# A minibinder against a Cellulomonas NUDIX domain protein

The starting design was a 78-residue, three-helix minibinder lying across strands, loops and helices of its target, a NUDIX domain-containing protein from Cellulomonas. All structures and binding effects described here were computed, not measured.

Target sequence: MPHVTNPQRGVRVSAHVLCLERGRALLTRRRGSHGLAWTLPGGPLDFGEGPADAARREVLQSTGFVVEVGALLGVDSSRGSGTAPIGRRGPTDLHLLKVVYAARVMGNLVVDDVTAWGSGAEWVDLGSLMDGRRVELVDTALAWAWSAVPV

Starting binder sequence: MTLEEYIKELKKEKEKTKELVKEYREKIAKSGGEEAEKLKAELAYLEIYLDMDESLEIFLKNPKAREFAKKVLKKREQ

Backbone model:
Amino acid sequence: MPHVTNPQRGVRVSAHVLCLERGRALLTRRRGSHGLAWTLPGGPLDFGEGPADAARREVLQSTGFVVEVGALLGVDSSRGSGTAPIGRRGPTDLHLLKVVYAARVMGNLVVDDVTAWGSGAEWVDLGSLMDGRRVELVDTALAWAWSAVPV
Amino acid sequence: MTLEEYIKELKKEKEKTKELVKEYREKIAKSGGEEAEKLKAELAYLEIYLDMDESLEIFLKNPKAREFAKKVLKKREQ
């Protein structure tokens, strides 16, 4: 009789940026169940790394853009199932913390290797974004940006 | 808070931030060394907010964006 394995549980933290300029957001593509969807640039923290530093590093590595990281907009907390990382067993039950900062593009670097041509980073008009496929984090971050205006 | 009241506050915040950016640039031009670097760090922060405010203002010209904003404002009041 096959064993029913318990999902491995873990907490994963990633850091992302919301860069808004002239009514556009800097976004990347993520493959989803219905094709490509817009998402916020960013990625996982390295061990011992502060989340603002992680955001800066991951944005540079994944998009080629150099960003200045500003205020924390919020932290998204969600649960999901996923494929186990290399070296782990079975399905996972992940608690995902996604830290999102306001940020500004300061410049970009042309990466000489093959990875640069696959980044997919684009400035997307916010009006067009409302008609486009996007991950929930994009809407969450925009809502935080609206909530940040003092009343 | 109504969407129209929010837009009014957003414009007010944008103008305040513009004035602060101007003041910081003037102070930086008159300073040097560690003081200038500190002021530049603060200016970078303000420029992020100014870009954000300007973009949100542009975005709110879009009807779907206005509906999205109304939902955000409604949740904020709870």
């Amino acid at each position: 009789m096959p064993h029913v394995t318990n999902p491995q549980r873990g907490v994963r933290v990633s850091a992302h940026v919301l860069c808004l300029e002239r009514g556009r957001a800097l976004l990347t593509r993520r493959r989803g169940s219905h094709g490509l969807a817009w998402t916020l640039p960013g990625g996982p923290l390295d061990f011992g790394e502060g989340p603002a530093d992680a955001a800066r590093r991951e944005v540079l590595q994944s998009t080629g853009f150099v960003v200045e990281v500003g205020a924390l907009l919020g932290v998204d907390s969600s649960r999901g199932s996923g494929t186990a990382p290399i070296g782990r067993r079975g399905p996972t039950d992940l608690h995902l913390l996604k830290v999102v900062y306001a940020a500004r593009v300061m410049g970009n670097l042309v990466v000489d290797d093959v990875t640069a041509w696959g980044s997919g980073a684009e400035w997307v008009d916010l009006g067009s974004l409302m008609d486009g496929r996007r991950v929930e984090l994009v809407d969450t971050a925009l809502a935080w940006a609206w909530s940040a205006v003092p009343v | 808070m109504t969407l129209e009241e929010y837009i009014k506050e957003l414009k007010k915040e944008k103008e305040k931030t513009k004035e602060l950016v101007k003041e910081y640039r003037e102070k930086i031009a008159k300073s040097g060394g560690e003081e200038a670097e500190k002021l530049k760090a603060e200016l970078a922060y303000l420029e992020i907010y100014l870009d954000m405010d300007e973009s949100l203002e542009i975005f709110l010209k879009n009807p779907k964006a206005r509906e999205f904003a109304k939902k955000v404002l409604k949740k904020r009041e709870q």

The binder's second helix crossed the target's strands, where its Glu47 and Asp51 formed salt bridges with target Arg104. Further along, binder Ser55 hydrogen-bonded to the backbone of target Glu21, Arg22 and Gly23. The third helix rested against the target's helices, and the first lay beside the target's C-terminal tail. Side chains from all three gathered around target Trp146.

## Round 1: Position 55

With tyrosine in place of Ser55, the design came out far behind the start in the prediction. The ring reached target Leu126 and Leu142 and hydrogen-bonded to the latter's backbone, but serine's bonds to target Glu21, Arg22 and Gly23 were lost. The new packing apparently could not compensate.

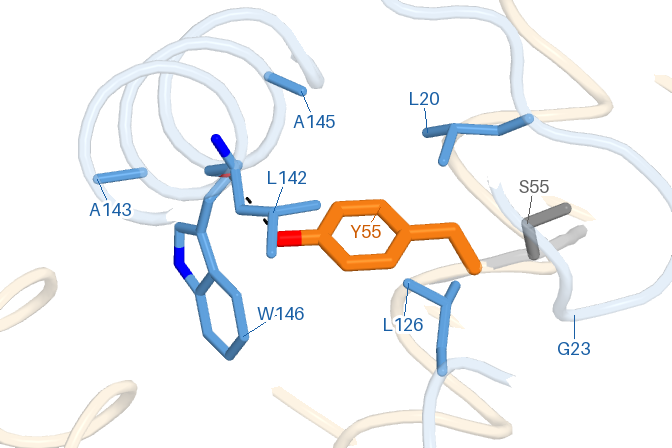
Tyrosine (orange) in place of Ser55 (gray), with target residues including Leu20, Leu126 and Leu142 in blue. Throughout, dashed lines are the polar contacts of just the one model drawn; a bond that most other predictions lack is treated as absent in the text.

## Round 2: Position 55

Isoleucine in place of Ser55 was predicted to weaken binding greatly. It touched target Leu20 and Leu126, but serine's hydrogen bonds disappeared, the binder shifted, and contacts with the target's tail were lost. A branched hydrocarbon probably fitted poorly against this polar stretch of backbone.

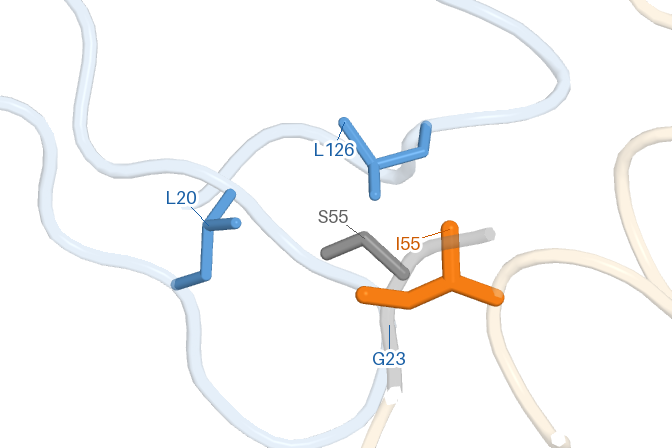
Isoleucine in place of Ser55 near target Leu20, Gly23 and Leu126, with the old binder overlaid on the new pose.

## Round 3: Positions 51, 52 and 64

Tyrosine in place of Asp51, glutamate in place of Met52 and isoleucine in place of Lys64 were together far inferior by the score. The original residues had provided salt bridges to target Arg104 and Asp131 and nonpolar contact with target Ala145. The variant could not be placed reliably, so its contacts and the substitution responsible remained unknown.

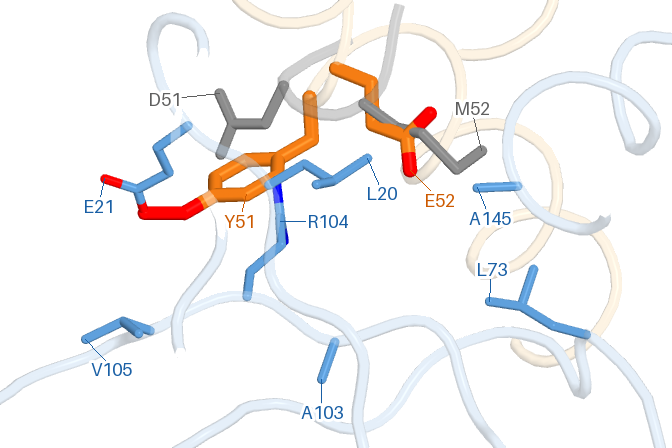
Tyrosine in place of Asp51 and glutamate in place of Met52, with target Leu20, Arg104 and Ala145.

## Round 4: Position 51

Serine in place of Asp51 was predicted to be tolerated, with no clear gain, and was not kept. The salt bridge to target Arg104 gave way to a hydrogen bond with the backbone of target Leu20, suggesting that a neutral polar group could serve here.

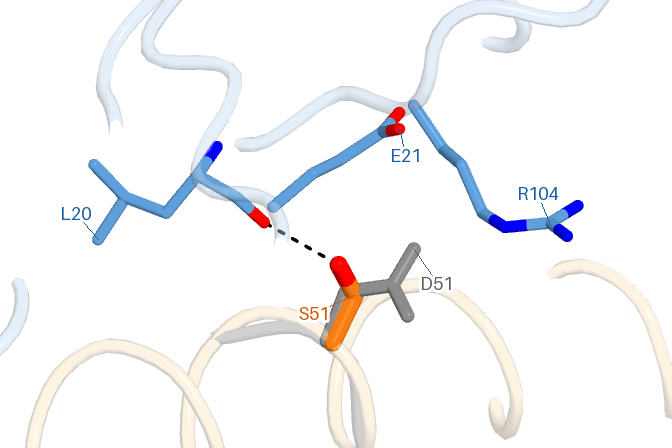
Serine in place of Asp51, beside target Leu20, Glu21 and Arg104.

## Round 5: Position 47

Arginine in place of Glu47 left the prediction about level. It still lay against target Arg104, although like charges now stood where the salt bridge had been. Elsewhere, binder Tyr49 gained a hydrogen bond to the backbone of target Ala71. Either the bridge contributed little or the new bond offset its loss.

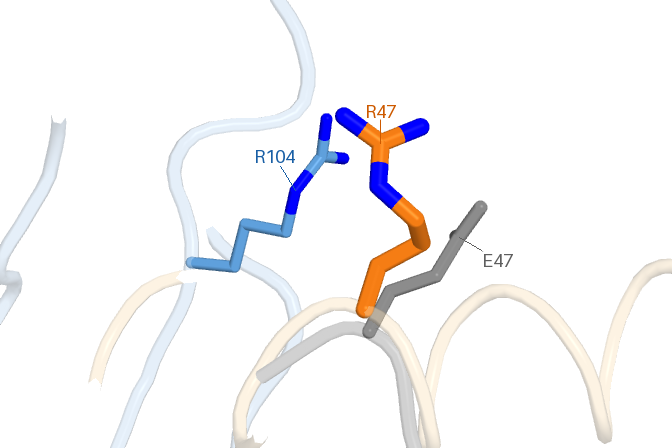
Arginine in place of Glu47, next to target Arg104.

## Round 6: Positions 47, 51 and 59

Glutamine in place of both Glu47 and Asp51, with methionine in place of Phe59, scored much like the start. Hydrogen bonds replaced the salt bridges, from Gln47 to target Arg104 and from Gln51 to the backbone of target Leu20. Met59 retained contact with target Leu126 and Trp146, though not Met130. Charge pairing with Arg104 again seemed dispensable.

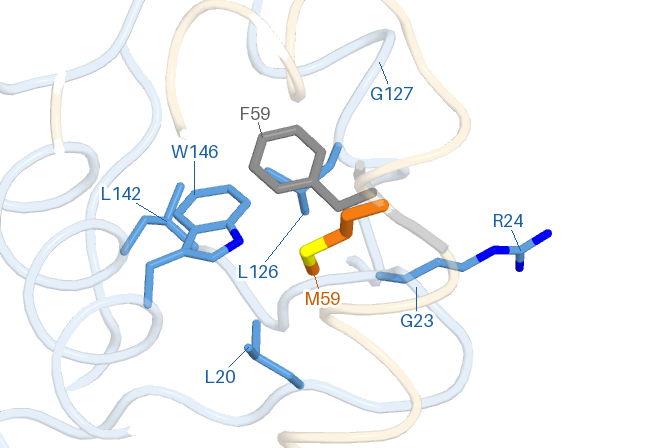
Methionine in place of Phe59, among target residues including Leu126, Leu142 and Trp146.

## Round 7: Position 38

Glutamate in place of Lys38 made no appreciable difference to predicted binding. Neither side chain at this second-helix position held a lasting contact with the target, which probably explains the indifference to charge reversal.

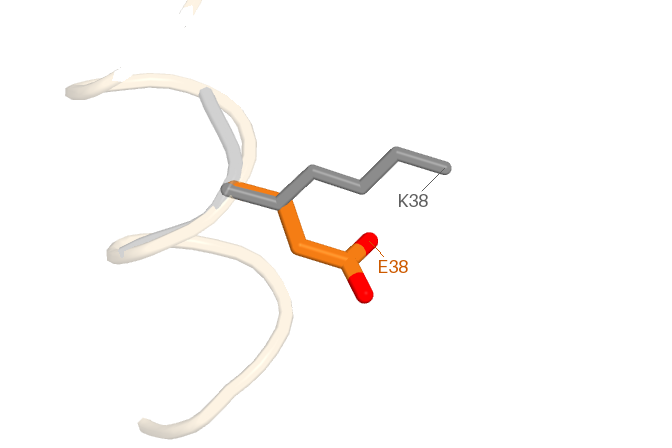
Glutamate in place of Lys38, with no target residue near enough to draw.

## Round 8: Positions 1, 44 and 56

Tryptophan in place of Met1, aspartate in place of Ala44 and threonine in place of Leu56 came out behind in the prediction. Trp1 only grazed target Pro150, whereas methionine had rested on Val151. Asp44 brought negative charge beside target Glu68. Thr56 hydrogen-bonded to target Trp146, but binder Leu60 lost contact with that residue. Repulsion and poorer packing may both have contributed.

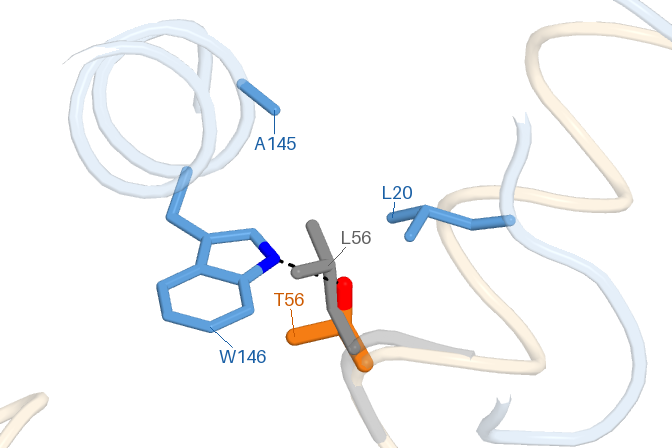
Threonine in place of Leu56, near target Leu20, Ala145 and Trp146.

## Round 9: Position 55

Glutamine in place of Ser55 was predicted to be severely damaging. It preserved hydrogen bonds to the backbone of target Arg22 and Gly23 but lost the bond to Glu21, while binder Ile58 came away from target Arg22. Polarity alone seemed insufficient: all three replacements were larger than serine, suggesting a tight space.

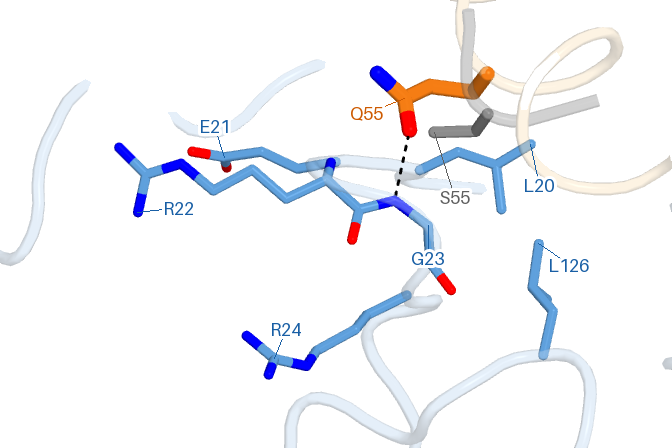
Glutamine in place of Ser55, beside target Leu20 through Arg24 and Leu126.

## Round 10: Position 45

Isoleucine in place of Tyr45 scored about even, so the start remained the best design so far. Tyrosine had covered target Gly70 and Ala71, whereas isoleucine only skimmed that strand. Binder Tyr49 and Met52 gained contacts with target Ala71 and Ala102, respectively. The ring at position 45 appeared replaceable.

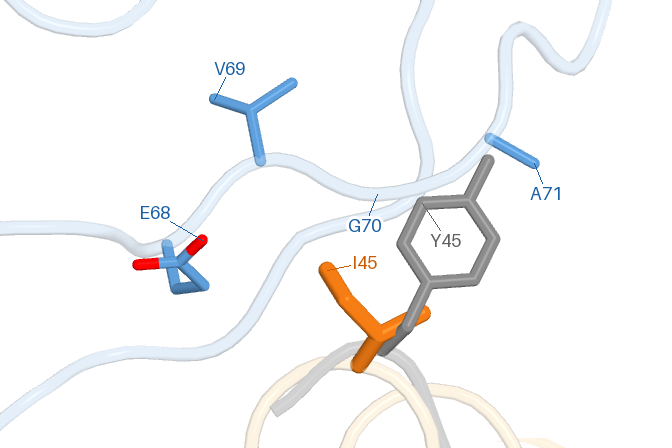
Isoleucine in place of Tyr45, along target Glu68 through Ala71.

## Round 11: Positions 44, 45 and 59

Leucine in place of Ala44, glutamine in place of Tyr45 and methionine in place of Phe59 were together predicted to strengthen binding. Leu44 kept alanine's contact with target Glu68 and also reached Met106, a suitable nonpolar partner. Gln45 traded ring packing for a hydrogen bond to the backbone of target Val69. Met59, like phenylalanine, lay against target Leu126, Met130 and Trp146.

No substitution could be credited alone. All three were carried forward in the new best design so far.

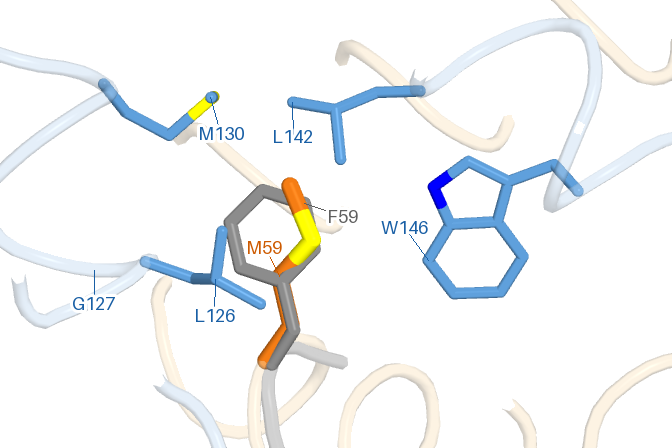
Methionine in place of Phe59, with target residues including Leu126, Met130 and Trp146.

## Round 12: Positions 55, 59 and 65

Glutamine in place of Ser55, tyrosine in place of Met59 and tryptophan in place of Ala65 fell far behind the best design so far in the prediction. Tyr59 exchanged target Met130 for Leu142, and Trp65 touched both. Gln55 again lacked the backbone bond to target Glu21. Given round 9, that substitution may have been enough to cause the decline.

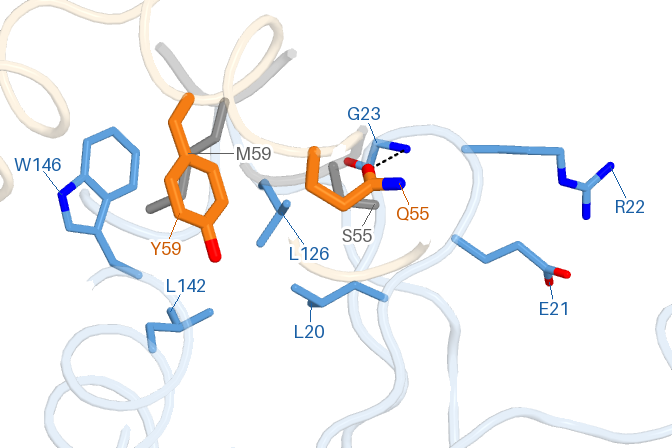
Glutamine in place of Ser55 and tyrosine in place of Met59, with target Glu21, Gly23, Leu126 and Trp146.

## Round 13: Positions 56, 59 and 68

Serine in place of Leu56, valine in place of Met59 and glycine in place of Phe68 were predicted to weaken binding sharply. All three original side chains had touched target Trp146, and Phe68 had also covered target Asp139, Leu142 and Ala143. No dependable bound arrangement emerged, plausibly because so much hydrophobic surface was removed at once.

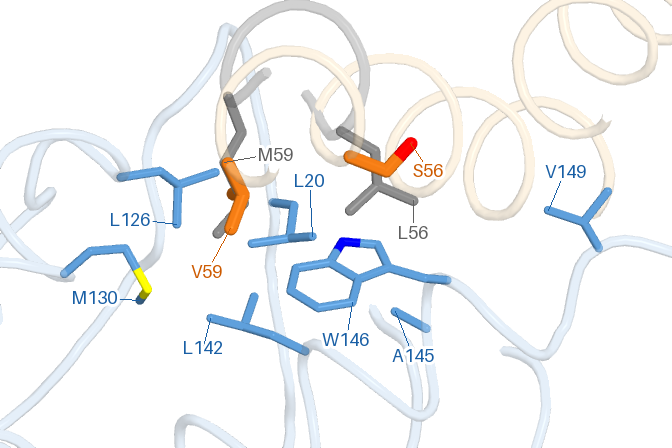
Valine in place of Met59 and serine in place of Leu56, with target Leu126, Met130 and Trp146.

## Round 14: Positions 45, 56 and 76

Phenylalanine in place of Gln45, alanine in place of Leu56 and glutamine in place of Arg76 gave a design far inferior by the score. Phe45 rested on target Gly70 without the bond to Val69. Ala56 touched target Trp146 but no longer Ala145, and Gln76 hydrogen-bonded to target Ser147 but left Val151. Binder Ser55 also lost its bond to target Glu21, and binder Leu44 its contact with target Met106. These losses may have added up.

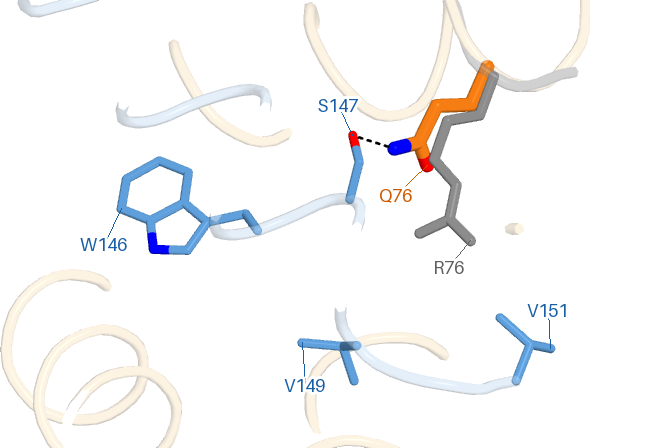
Glutamine in place of Arg76, near target Trp146, Ser147, Val149 and Val151.

## Round 15: Position 6

Glutamine in place of Tyr6 was predicted to be tolerated, without advantage, and was not kept. It stayed against target Trp146, while its hydrogen bond moved from that residue's backbone to that of Val149. Binder Met59 and Phe68 lost contact with Trp146, but binder Leu3 gained it, perhaps compensating.

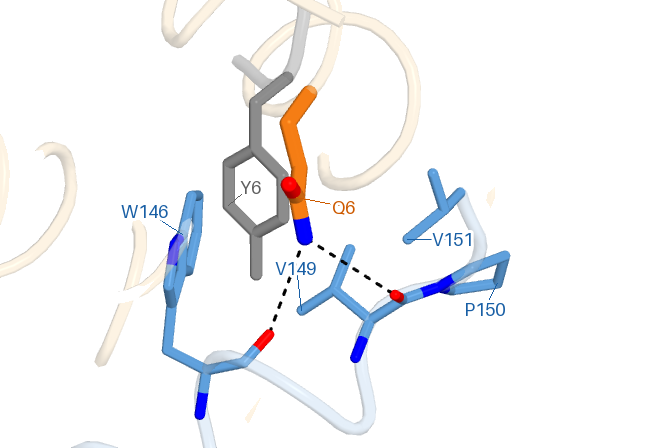
Glutamine in place of Tyr6, beside target Trp146 and Val149 through Val151.

## Round 16: Positions 51, 62 and 68

Glutamine in place of both Asp51 and Asn62, with leucine in place of Phe68, was predicted to be damaging. Gln51 and Gln62 hydrogen-bonded to the target backbone at Leu20 and Gly127, respectively. Leu68 retained target Leu142 and Trp146 but missed Asp139 and Ala143. Since Gln51 had been tolerated in round 6, the smaller side chain at position 68 was a plausible, unproven cause.

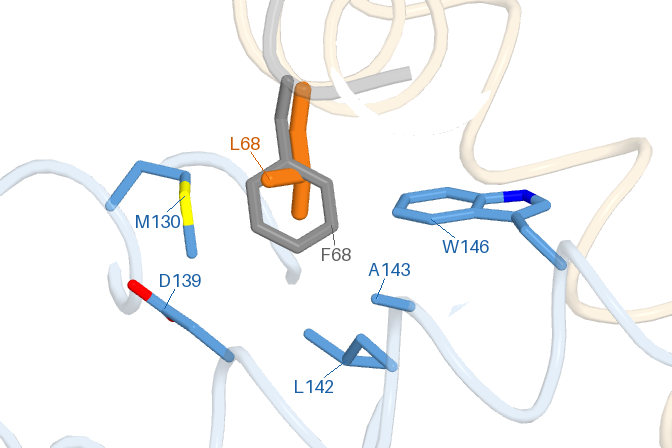
Leucine in place of Phe68, with target Asp139, Leu142, Ala143 and Trp146.

## Round 17: Positions 58, 59 and 65

Lysine in place of both Ile58 and Ala65, with phenylalanine in place of Met59, came out far behind in the prediction. Lys58 only brushed target Arg22 and Gly23, where isoleucine had packed. Lys65 formed a salt bridge with target Asp131 and touched Gly127 and Met130, but binder Asn62 and Lys64 lost their packing there. The new charge pairing apparently did not repay the lost contacts.

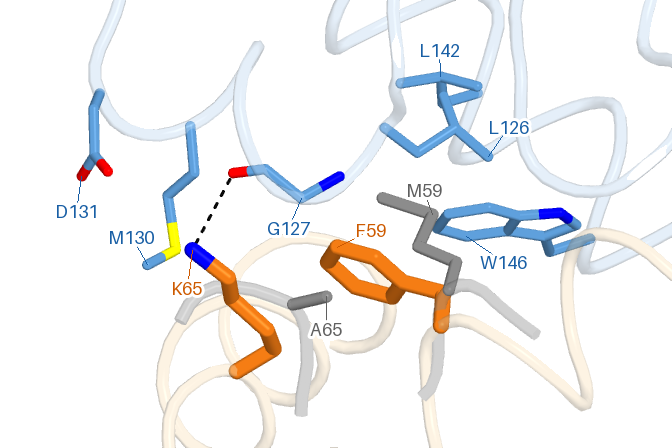
Phenylalanine in place of Met59 and lysine in place of Ala65, with target Gly127, Met130, Asp131 and Trp146.

## Round 18: Position 45

Asparagine in place of Gln45 left predicted binding essentially unchanged, and glutamine stayed. The shorter amide lost the backbone bond to target Val69 and scarcely reached Gly70 and Ala71. That bond therefore seemed unlikely to explain round 11 by itself.

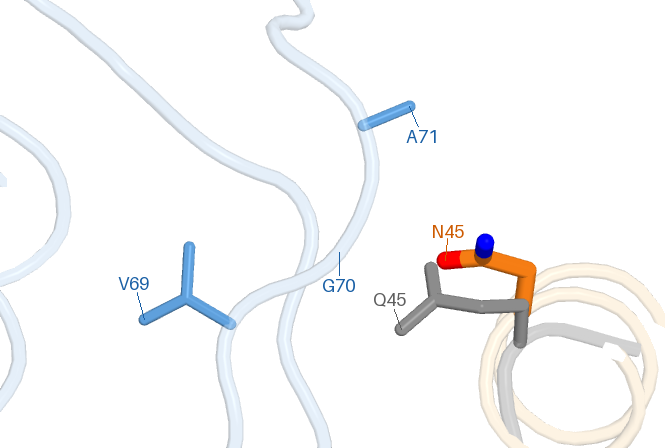
Asparagine in place of Gln45, beside target Val69, Gly70 and Ala71.

## Round 19: Position 49

Glutamine in place of Tyr49 was superior by the score and was kept. Tyrosine had made only glancing contact with target Ala148, Val149 and Pro150, and glutamine made no persistent contact at all. The contacts did not explain the gain.

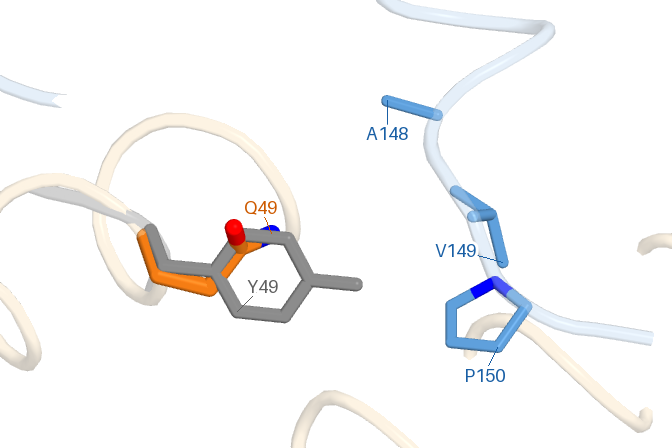
Glutamine in place of Tyr49, with target Ala148, Val149 and Pro150.

## The resulting design

The best design overall came from round 19, with leucine in place of Ala44, glutamine in place of both Tyr45 and Tyr49, and methionine in place of Phe59. It came out ahead of the start in the prediction, with a confidently modelled interface.

Final binder sequence: MTLEEYIKELKKEKEKTKELVKEYREKIAKSGGEEAEKLKAELLQLEIQLDMDESLEIMLKNPKAREFAKKVLKKREQ

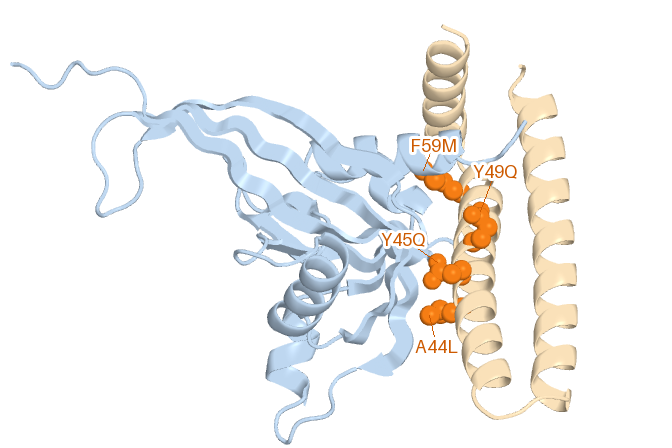
The whole final complex, with the target pale blue, the binder pale orange and the side chains that differ from the start as orange spheres.

## What this target wants from a binder

The predictions most clearly favored serine at binder position 55, where a small polar side chain could bond to the backbone of target Glu21 through Gly23. They also appeared to favor substantial hydrophobic side chains around target Trp146: leucine at binder position 56, methionine or phenylalanine at 59, and phenylalanine at 68. That evidence came from combined substitutions, as did the support for binder Leu44 reaching target Met106 and binder Ile58 covering target Arg22 and Gly23.

Glutamine was preferred to tyrosine at binder position 49, for reasons unknown. Binder positions 6, 38, 45, 47 and 51 were permissive, and salt bridges to target Arg104 seemed optional.

The predictions argued chiefly against enlarging Ser55, even with another polar residue. More tentatively, they disfavored thinning the hydrophobic cover of target Trp146 or putting charges at the binder's nonpolar positions 44, 52, 58 and 65.